# Exploring a nanobody's interface with a lipocalin-like protein

The target is a lipocalin-like domain-containing protein from a Bacteroidales bacterium.

Target sequence: MNPFTKLIFLCSILAIMASSCDDEPIETDPAKAILGKWILIEMRGMGTIKIKPNGSYIEYLKDGIMRRYDALDKEMKYTIYYFADSTLNVRIAYFEEDGTELWQKYLFKFSDKNSILTTDMSPWADAMFDVFVEKRIE

Starting nanobody, numbered sequentially rather than by an antibody scheme: QVQLVETGGGLVQPGGSLRLSCTASGFTLSNNIVTWYRQAPGKQRELVAVIVTGLGLTNYTDSVRGRFTISRDNTKNMVYLQMNSLKPEDTAVYYCNVQSLGSWGQGTQVTVSS

Folding the sequences together gives this model.
């Protein structure tokens, strides 16, 4: 191990210790930071639409499982997601007839101590609303 | 192949009501974002109401809040716009937009006149 490698390792340890002096560290792995329950609070595109909570939520589970609770119909529906190449990928449809899957790709950003998730599908989709803001509730 | 159909427009007096319907043939609305827009002559297209059909989440432009209600019936593949307490200012062609289709129907005319 050369001196340069030792210096990088020591700086990483000091940076970690300094970042935790007041509070618990903020999770930097997106696959861990996304876990839990979220509500959709805003959509952007052709204008900005604020969304009032109705008891519905989006939940990201371990092992790439995602579910949506529909509070009006009291139904839970499941799908899958993954992270790759700095994108969030969600399966939006599955066709049993031929096994075809449709996936939506998003850029993503966590903010406000990982309590806000902003996703942006505009690089891959031509849609009326292409930016979505979710707020953590668990 | 995929067709958006808006129905339910017509001529009504101020204070009246209409119910607009939106469906898509060959396409399911139940996990989508469905938006009603309107366009009056000489004006730009205006957002009216939106529903996130998989979560039942809704919102409205301020000028219709409390008078219009967007709703869905996923079993019938329908989205509705109930329009109450109609005003002359609501006169427009109303369009249904389904996010994943990226296209518009031909619209349905609503005319509010005494």
């Amino acid at each position: 191990m050369n001196p340069f490698t030792k210096l990088i390792f020591l700086c990483s340890i000091l940076a970690i210790m300094a970042s935790s002096c007041d509070d618990e560290p903020i999770e930097t792995d997106p696959a861990k930071a996304i876990l839990g329950k979220w509500i959709l609070i805003e959509m952007r595109g052709m204008g900005t639409i604020k969304i009032k909570p109705n008891g519905s939520y989006i939940e990201y589970l371990k092992d790439g499982i995602m579910r949506r609770y529909d509070a009006l119909d009291k139904e839970m529906k499941y799908t899958i997601y993954y992270f790759a190449d700095s994108t969030l990928n969600v399966r939006i449809a599955y066709f049993e007839e031929d096994g075809t899957e449709l996936w939506q790709k998003y850029l993503f950003k966590f903010s406000d101590k990982n309590s806000i998730l902003t996703t942006d599908m505009s690089p891959w989709a031509d849609a009326m609303f292409d930016v979505f803001v979710e707020k953590r509730i668990e | 192949q995929v067709q958006l159909v808006e129905t339910g427009g017509g001529l009504v007096q101020p204070g009246g009501s209409l119910r607009l319907s939106c469906t898509a043939s060959g396409f399911t609305l139940s996990n989508n974002i469905v938006t009603w827009y309107r366009q009056a002559p000489g004006k730009q297209r205006e957002l009216v109401a939106v529903i996130v059909t998989g979560l039942g989440l809704t919102n409205y432009t301020d000028s219709v809040r409390g008078r219009f209600t967007i709703s869905r019936d996923n079993t019938k593949n329908m989205v509705y716009l109930q329009m109450n307490s109609l005003k002359p200012e609501d006169t427009a062609v109303y369009y249904c937009n389904v996010q994943s289709l990226g296209s518009w129907g031909q619209g349905t005319q609503v005319t509010v006149s005494s």

Every structure and binding outcome here is a computational prediction, and none comes from an experiment.

## The CDR loops and the surface around target Met43 and Phe129

What happens when the binder takes on L57P and Q99E? Its Leu57 rests against target Leu40, Ile51 and Asn54, while its Gln99 touches target Ala127 and Phe129 and hydrogen-bonds to the latter's backbone. Predicted binding is far weaker, so the starting design remains the parent sequence, on which the next step builds. No reliable pose emerges. Proline may distort CDR2, and glutamate may be costly to bury beside a nonpolar surface.

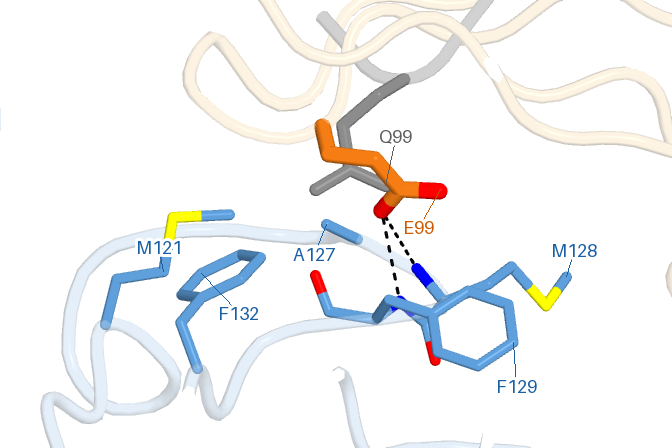
Q99E is shown with the old side chain in gray, the new one in orange, and target residues including Ala127, Met128 and Phe129 in blue. Throughout, dashed lines are the polar contacts of just the one model drawn; only those that persist from model to model count as bonds in the text.

How do V52Q and G56R fare? Binder Val52 sits against target Met43, and the backbone of binder Gly56 hydrogen-bonds to target Asn54. The calculation strongly disfavors the pair. Arg56 keeps that bond and adds salt bridges to target Asp70 and Asp73, but Gln52 leaves Met43. The lost hydrophobic packing may outweigh the new charge pairing.

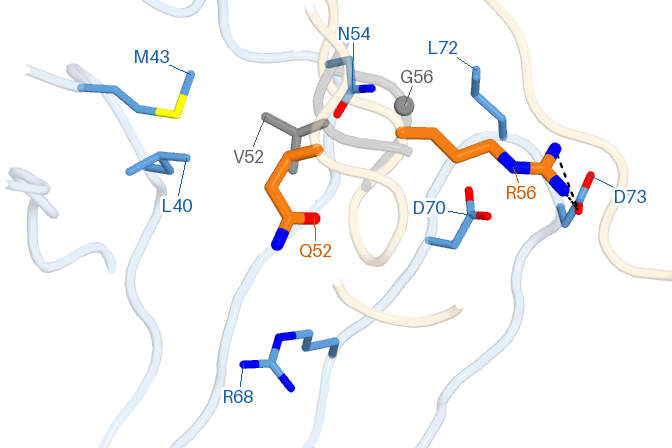
V52Q and G56R appear with target Met43, Asn54, Asp70 and Asp73.

What about T35I and N97L? In the binder, Thr35 only grazes target Phe129, and Asn97 contacts target Met128. Computed binding is essentially unchanged, and the parent sequence stays. Both new side chains meet Met128, and Ile35 also reaches Phe129, but binder Trp104 loses its Met128 contact. The gains and losses may simply cancel.

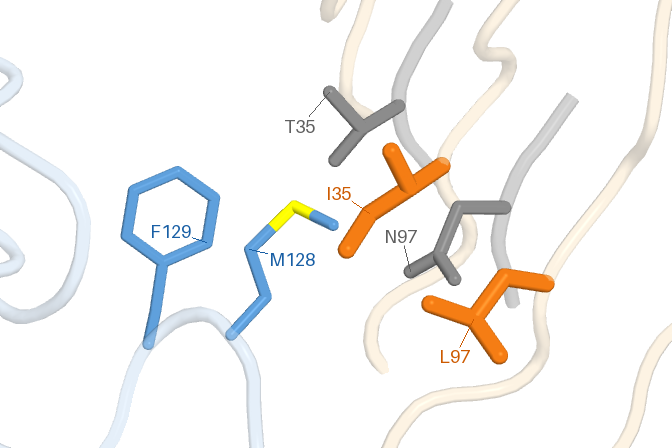
T35I and N97L are drawn beside target Met128 and Phe129.

What do I33T and G56D do? Binder Ile33 nestles among target Met43, Phe129 and Phe132, while binder Gly56 bonds to target Asn54. Computed binding falls sharply, and the complex cannot be modelled with confidence. Threonine probably fills the hydrophobic site poorly, and aspartate could be repelled by target Asp70 and Asp73.

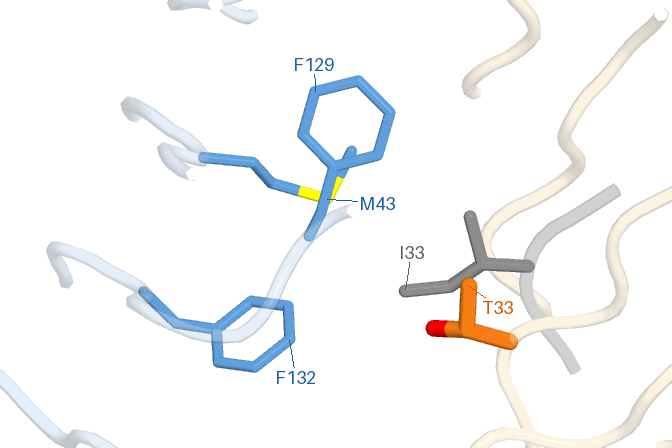
I33T is shown among target Met43, Phe129 and Phe132.

## CDR2 and the target's strands

How does the interface respond to G54E and Q99D? Binder Gly54 lies at the fringe of target Asp70, and binder Gln99 meets target Ala127 and Phe129. This variant is predicted to bind more weakly. Glu54 contacts target Arg68, and Asp99 hydrogen-bonds to the backbone of target Met128 and Phe129 but no longer packs against Phe129. Partly burying the new charges may cost more than these contacts return.

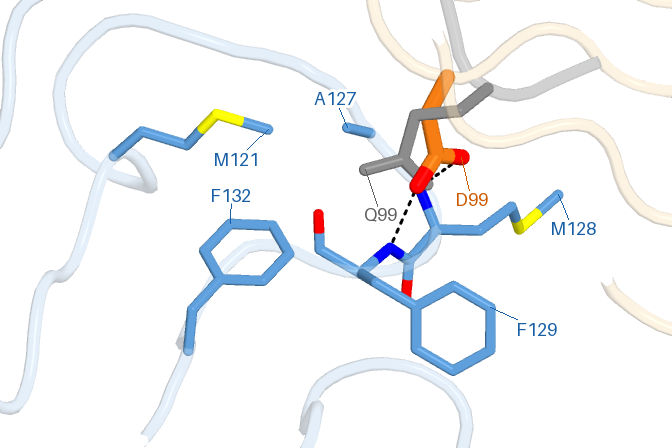
Q99D appears beside target Ala127, Met128 and Phe129.

Does it matter if the binder gains T53D and G54S? Its Thr53 and Gly54 make only glancing contact with target Asp70. Predicted binding is much weaker. The new residues remain just as peripheral, so the contacts do not explain the drop, although repulsion between binder Asp53 and target Asp70 is possible.

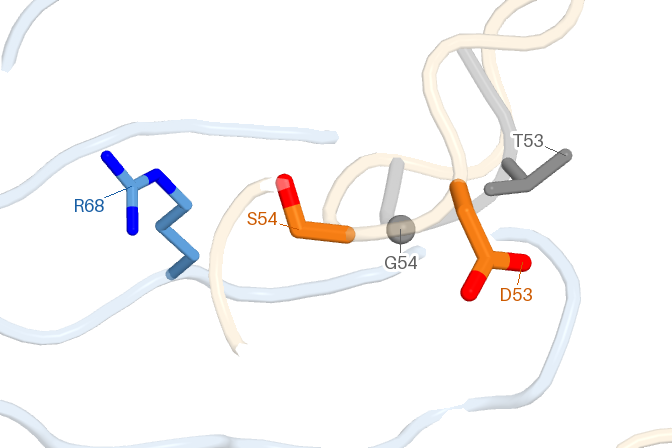
T53D and G54S are drawn with target Arg68.

What follows from T35S and L55Y? Binder Thr35 skims target Phe129. Binder Leu55 fits against target Ser56, Ile58 and Arg68, with backbone hydrogen bonds to target Asn54 and Ser56. Computed binding goes down steeply. Ser35 stays marginal, while Tyr55 reaches target Leu40 and Tyr57 but gives up Arg68 and the Asn54 bond. Binder Leu57 also loses Leu40, suggesting that the ring crowds its neighbor.

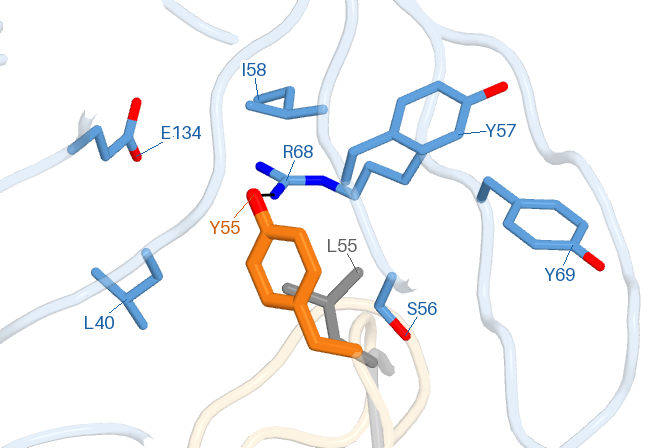
L55Y is shown with target Leu40, Ser56, Tyr57, Ile58 and Arg68.

How are L57M and N59Q received? Binder Leu57 contacts target Leu40, Ile51 and Asn54, and binder Asn59 touches target Ile49 while bonding to the backbone of target Lys50. The calculation disfavors this step. Gln59 preserves its predecessor's contacts, but Met57 misses Leu40. Leucine's branched tip may span this surface better than methionine's straight chain.

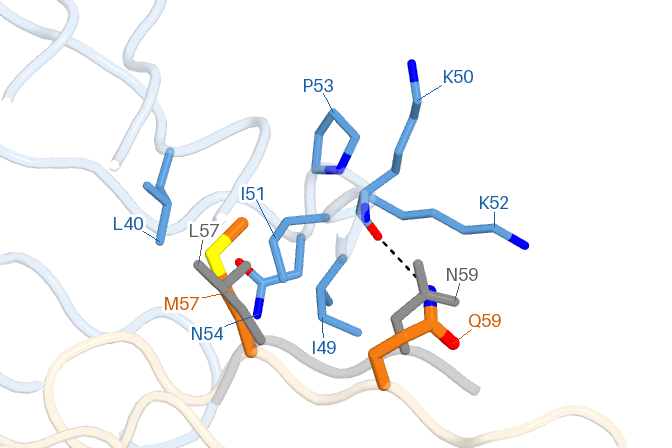
L57M and N59Q appear with target Leu40 and the stretch from Ile49 to Asn54.

What changes with V50I and L57I? Binder Val50 leans on target Met43, and binder Leu57 spans target Leu40, Ile51 and Asn54. Predicted binding is weaker. Ile50 adds target Ile49 and Phe129, but Ile57 retains only Ile51, the pose shifts, and binder Asn59 loses its bond to target Lys50. Shape seems to matter even among similar hydrophobic residues.

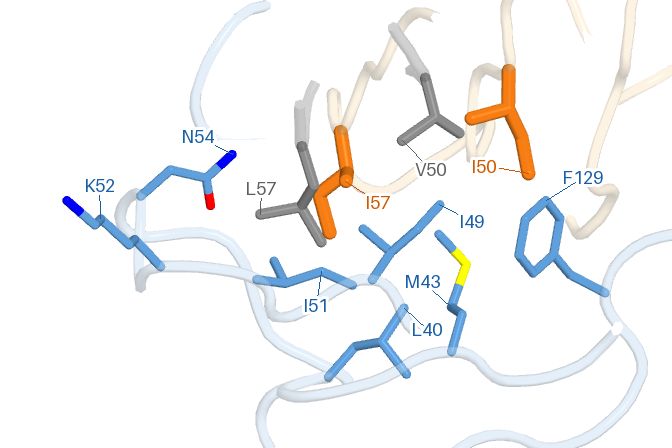
V50I and L57I are drawn with target Leu40, Met43, Ile49, Ile51 and Phe129.

## CDR1, CDR3 and the turn beside target Asp70

Where do N31Q and I33M lead? Binder Asn31 scarcely reaches target Arg68 and Ile92, whereas binder Ile33 engages target Met43, Phe129 and Phe132. The pair is heavily disfavored by the calculation, with no dependable pose to inspect. Both variants that replace Ile33 fare badly, hinting that its shape matters, though each carries another substitution.

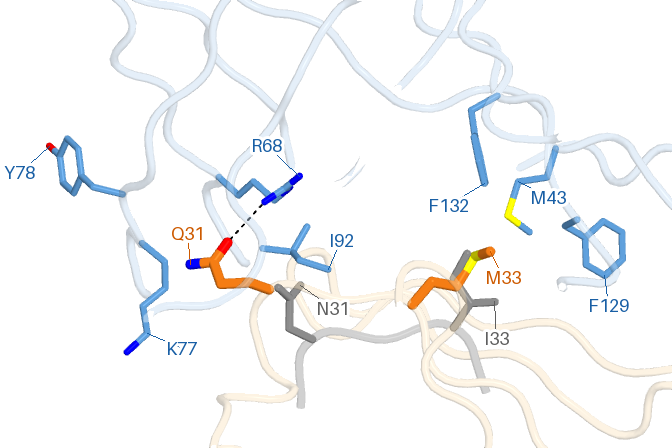
N31Q and I33M appear with target Met43, Arg68, Ile92, Phe129 and Phe132.

What if V52P accompanies G56D? Binder Val52 contacts target Met43, and binder Gly56 bonds to target Asn54. The variant is predicted to bind far more weakly, and its placement is uncertain. Proline could disrupt the backbone leading into the CDR2 turn, while aspartate again brings negative charge toward an acidic patch.

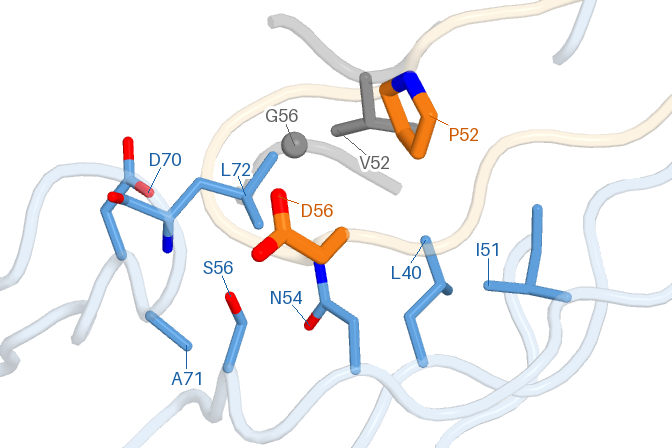
V52P and G56D are laid onto the parent sequence's pose, near target Leu40, Asn54 and Asp70.

How does G56N combine with Q99D? Binder Gly56 supplies its backbone bond to target Asn54, and binder Gln99 holds target Ala127 and Phe129. Computed binding goes down. Asn56 keeps the bond and adds contact with target Asp70 and Leu72, but Asp99 merely brushes Ala127. Losing the grip on Phe129 is a plausible cause.

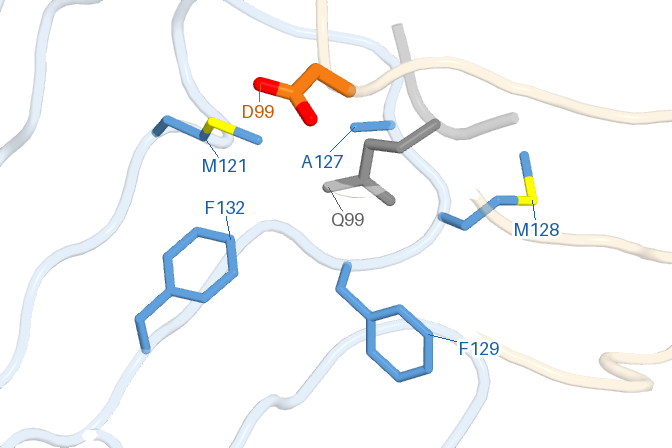
Q99D is shown with target Met121, Ala127, Met128, Phe129 and Phe132.

What comes of L55A with G56R? Binder Leu55 lies against target Ser56, Ile58 and Arg68, and both original residues bond to target Asn54 through their backbones. Predicted binding drops greatly, leaving the starting design as the parent sequence. There is no trustworthy pose, but alanine would be too short to replace leucine's packing.

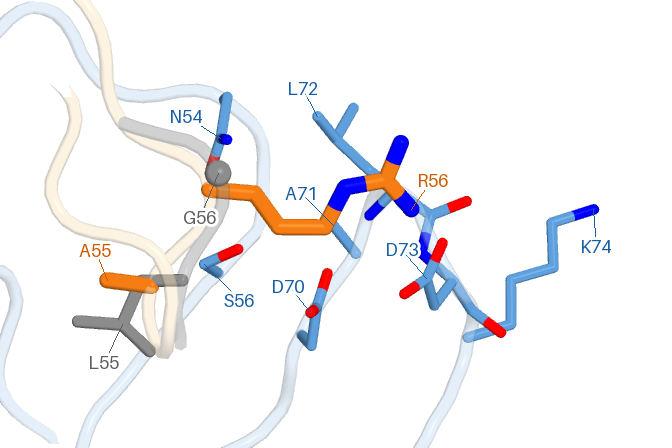
L55A and G56R are overlaid on the parent sequence's pose, beside target Asn54, Ser56, Asp70 and Asp73.

What is the effect of G56T and N97P? Binder Gly56 bonds to target Asn54, and binder Asn97 touches target Met128. The calculation favors this step, and both substitutions enter the parent sequence. Thr56 keeps the backbone bond, hydrogen-bonds to target Asp70 and rests on target Leu72. Pro97 still meets Met128, although binder Tyr37 and Trp104 lose it. A small, neutral hydrogen-bond donor may suit the acidic patch, but proline could also help by stiffening CDR3.

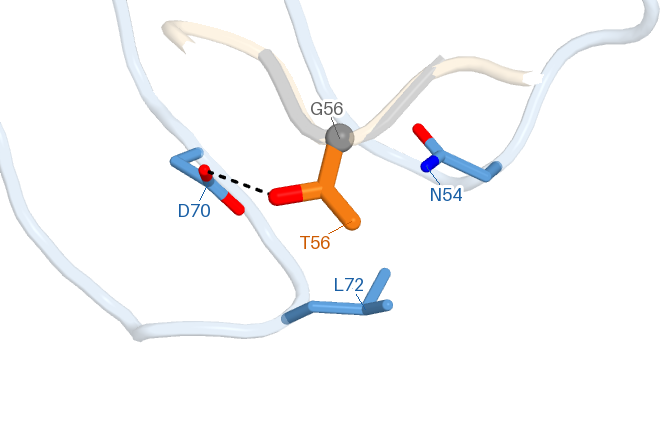
G56T is drawn with target Asn54, Asp70 and Leu72.

## Around target Ile49, Lys77 and Met128

How does this parent sequence take L57P and P97K? Binder Leu57 covers target Leu40, Ile51 and Asn54, and binder Pro97 sits on target Met128. Computed binding plunges, and neither substitution is kept. With no credible pose, the cause is uncertain: proline may again disturb CDR2, and lysine would put charge at a nonpolar contact.

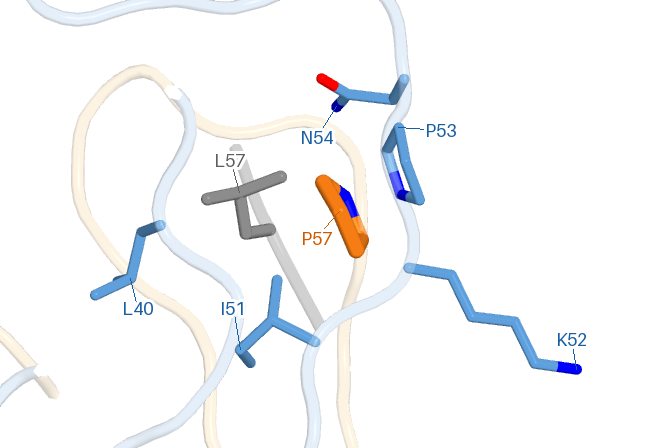
L57P is laid onto the parent sequence's pose, near target Leu40, Ile51 and Asn54.

What do S30D and N59Y bring? Binder Ser30 hardly contacts target Lys77, while binder Asn59 touches target Ile49 and bonds to the backbone of target Lys50. The variant is predicted to bind more tightly and becomes the parent sequence. Asp30 forms a salt bridge with Lys77, Tyr59 lies on Ile49 without the Lys50 bond, and binder Val50 gains target Phe129. The charge pair, the broad aromatic surface or both may repay the lost bond.

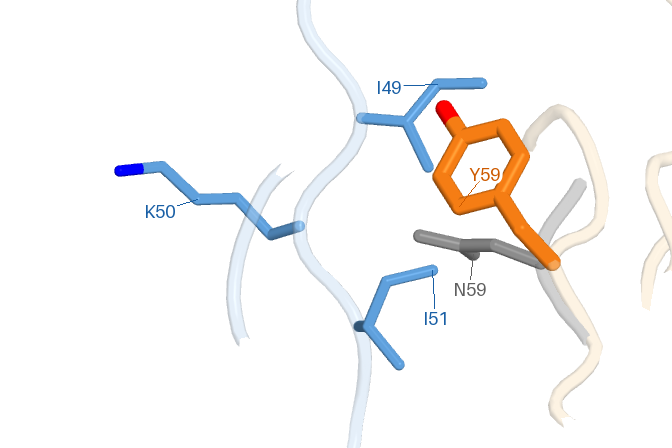
N59Y appears alongside target Ile49, Lys50 and Ile51.

What results from L57N and Y59E? Binder Leu57 contacts target Leu40, Ile51 and Asn54, and binder Tyr59 covers target Ile49. Predicted binding is far weaker, so the parent sequence stands. Asn57 hydrogen-bonds to Asn54 but loses Leu40, and Glu59 remains on Ile49. Binder Arg72 also loses its salt bridges to target Asp70 and Asp73. These strongly polar replacements probably match the hydrophobic strands poorly.

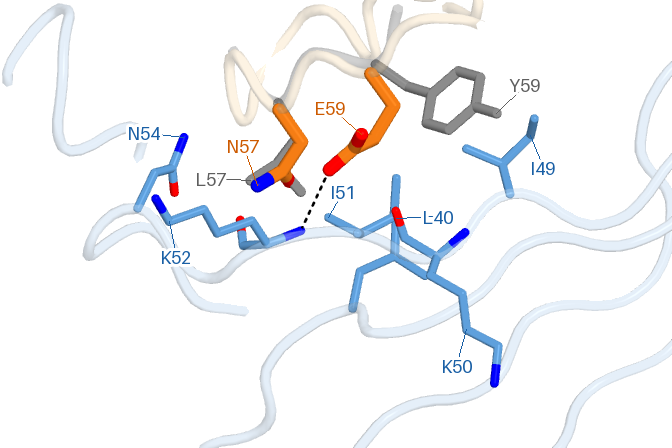
L57N and Y59E are shown with target Leu40, Ile49, Ile51 and Asn54.

How does G54S fare with Q99N? Binder Gly54 grazes target Arg68 and Asp70. Binder Gln99 touches target Ala127 and Phe129 and now bonds to the backbone of target Met128 and Phe129. Computed binding goes up, and both substitutions are kept. Ser54 stays peripheral, and Asn99 retains the backbone bonds and Phe129 packing, while binder Ile33 loses Phe129 and binder Thr35 loses Met128. The contacts offer no clear explanation, though a shorter amide may sacrifice less flexibility on binding. G54S also appeared in a strongly disfavored pair, a reminder that a pair's outcome is no verdict on either member.

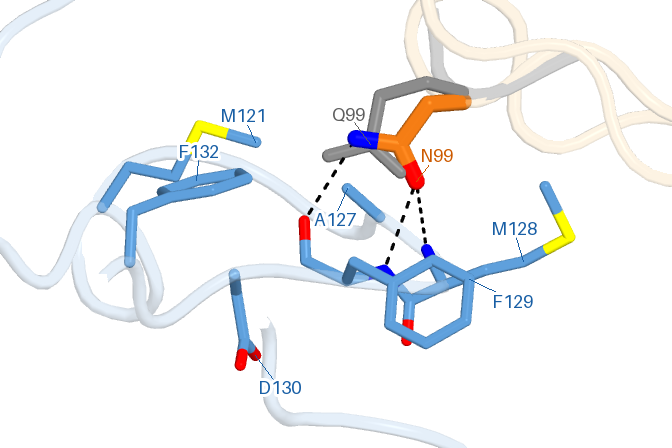
Q99N is drawn beside target Ala127, Met128 and Phe129.

## The whole interface

The best design carries S30D, G54S, G56T, N59Y, N97P and Q99N. Its predicted binding is far stronger than that of the starting nanobody, and its interface is modelled with confidence.

Final sequence: QVQLVETGGGLVQPGGSLRLSCTASGFTLDNNIVTWYRQAPGKQRELVAVIVTSLTLTYYTDSVRGRFTISRDNTKNMVYLQMNSLKPEDTAVYYCPVNSLGSWGQGTQVTVSS

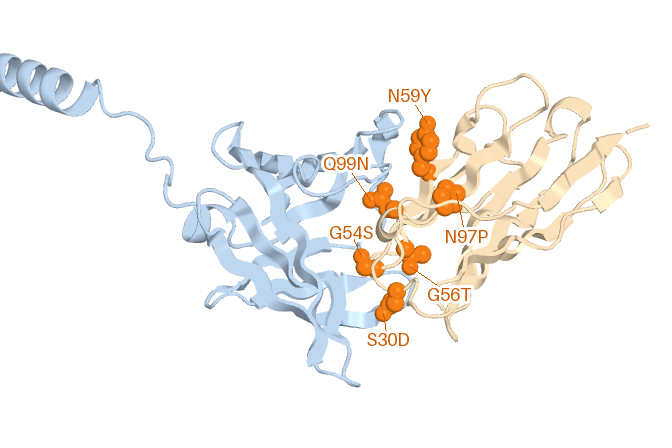
The final complex shows the target in pale blue and the binder in pale orange, with side chains that differ from the start as orange spheres.

The predictions favor a binder that preserves a closely fitted hydrophobic center. That means Ile33 against target Met43 and Phe132, Val50 against target Ile49 and Phe129, and Val52 on target Met43. It also means Leu55 against target Ile58 and Arg68, and Leu57 across target Leu40 and Ile51, with the CDR2 backbone bonded to target Asn54 and Ser56.

Around that center, they favor an acid at binder position 30 facing target Lys77, a small hydroxyl side chain at 56 facing target Asp70, and an aromatic ring at 59 over target Ile49. In CDR3, they favor proline at 97 against target Met128 and a neutral amide at 99 bonded to the target backbone. These preferences arrived in pairs, so their individual contributions remain unknown.

The disfavored variants suggest avoiding proline at binder positions 52 and 57, acids at 53, 54, 59 and 99, and either charge at 56. They also argue against replacing the binder's Ile33, Leu55 or Leu57, where even other hydrophobic side chains accompany weaker predicted binding.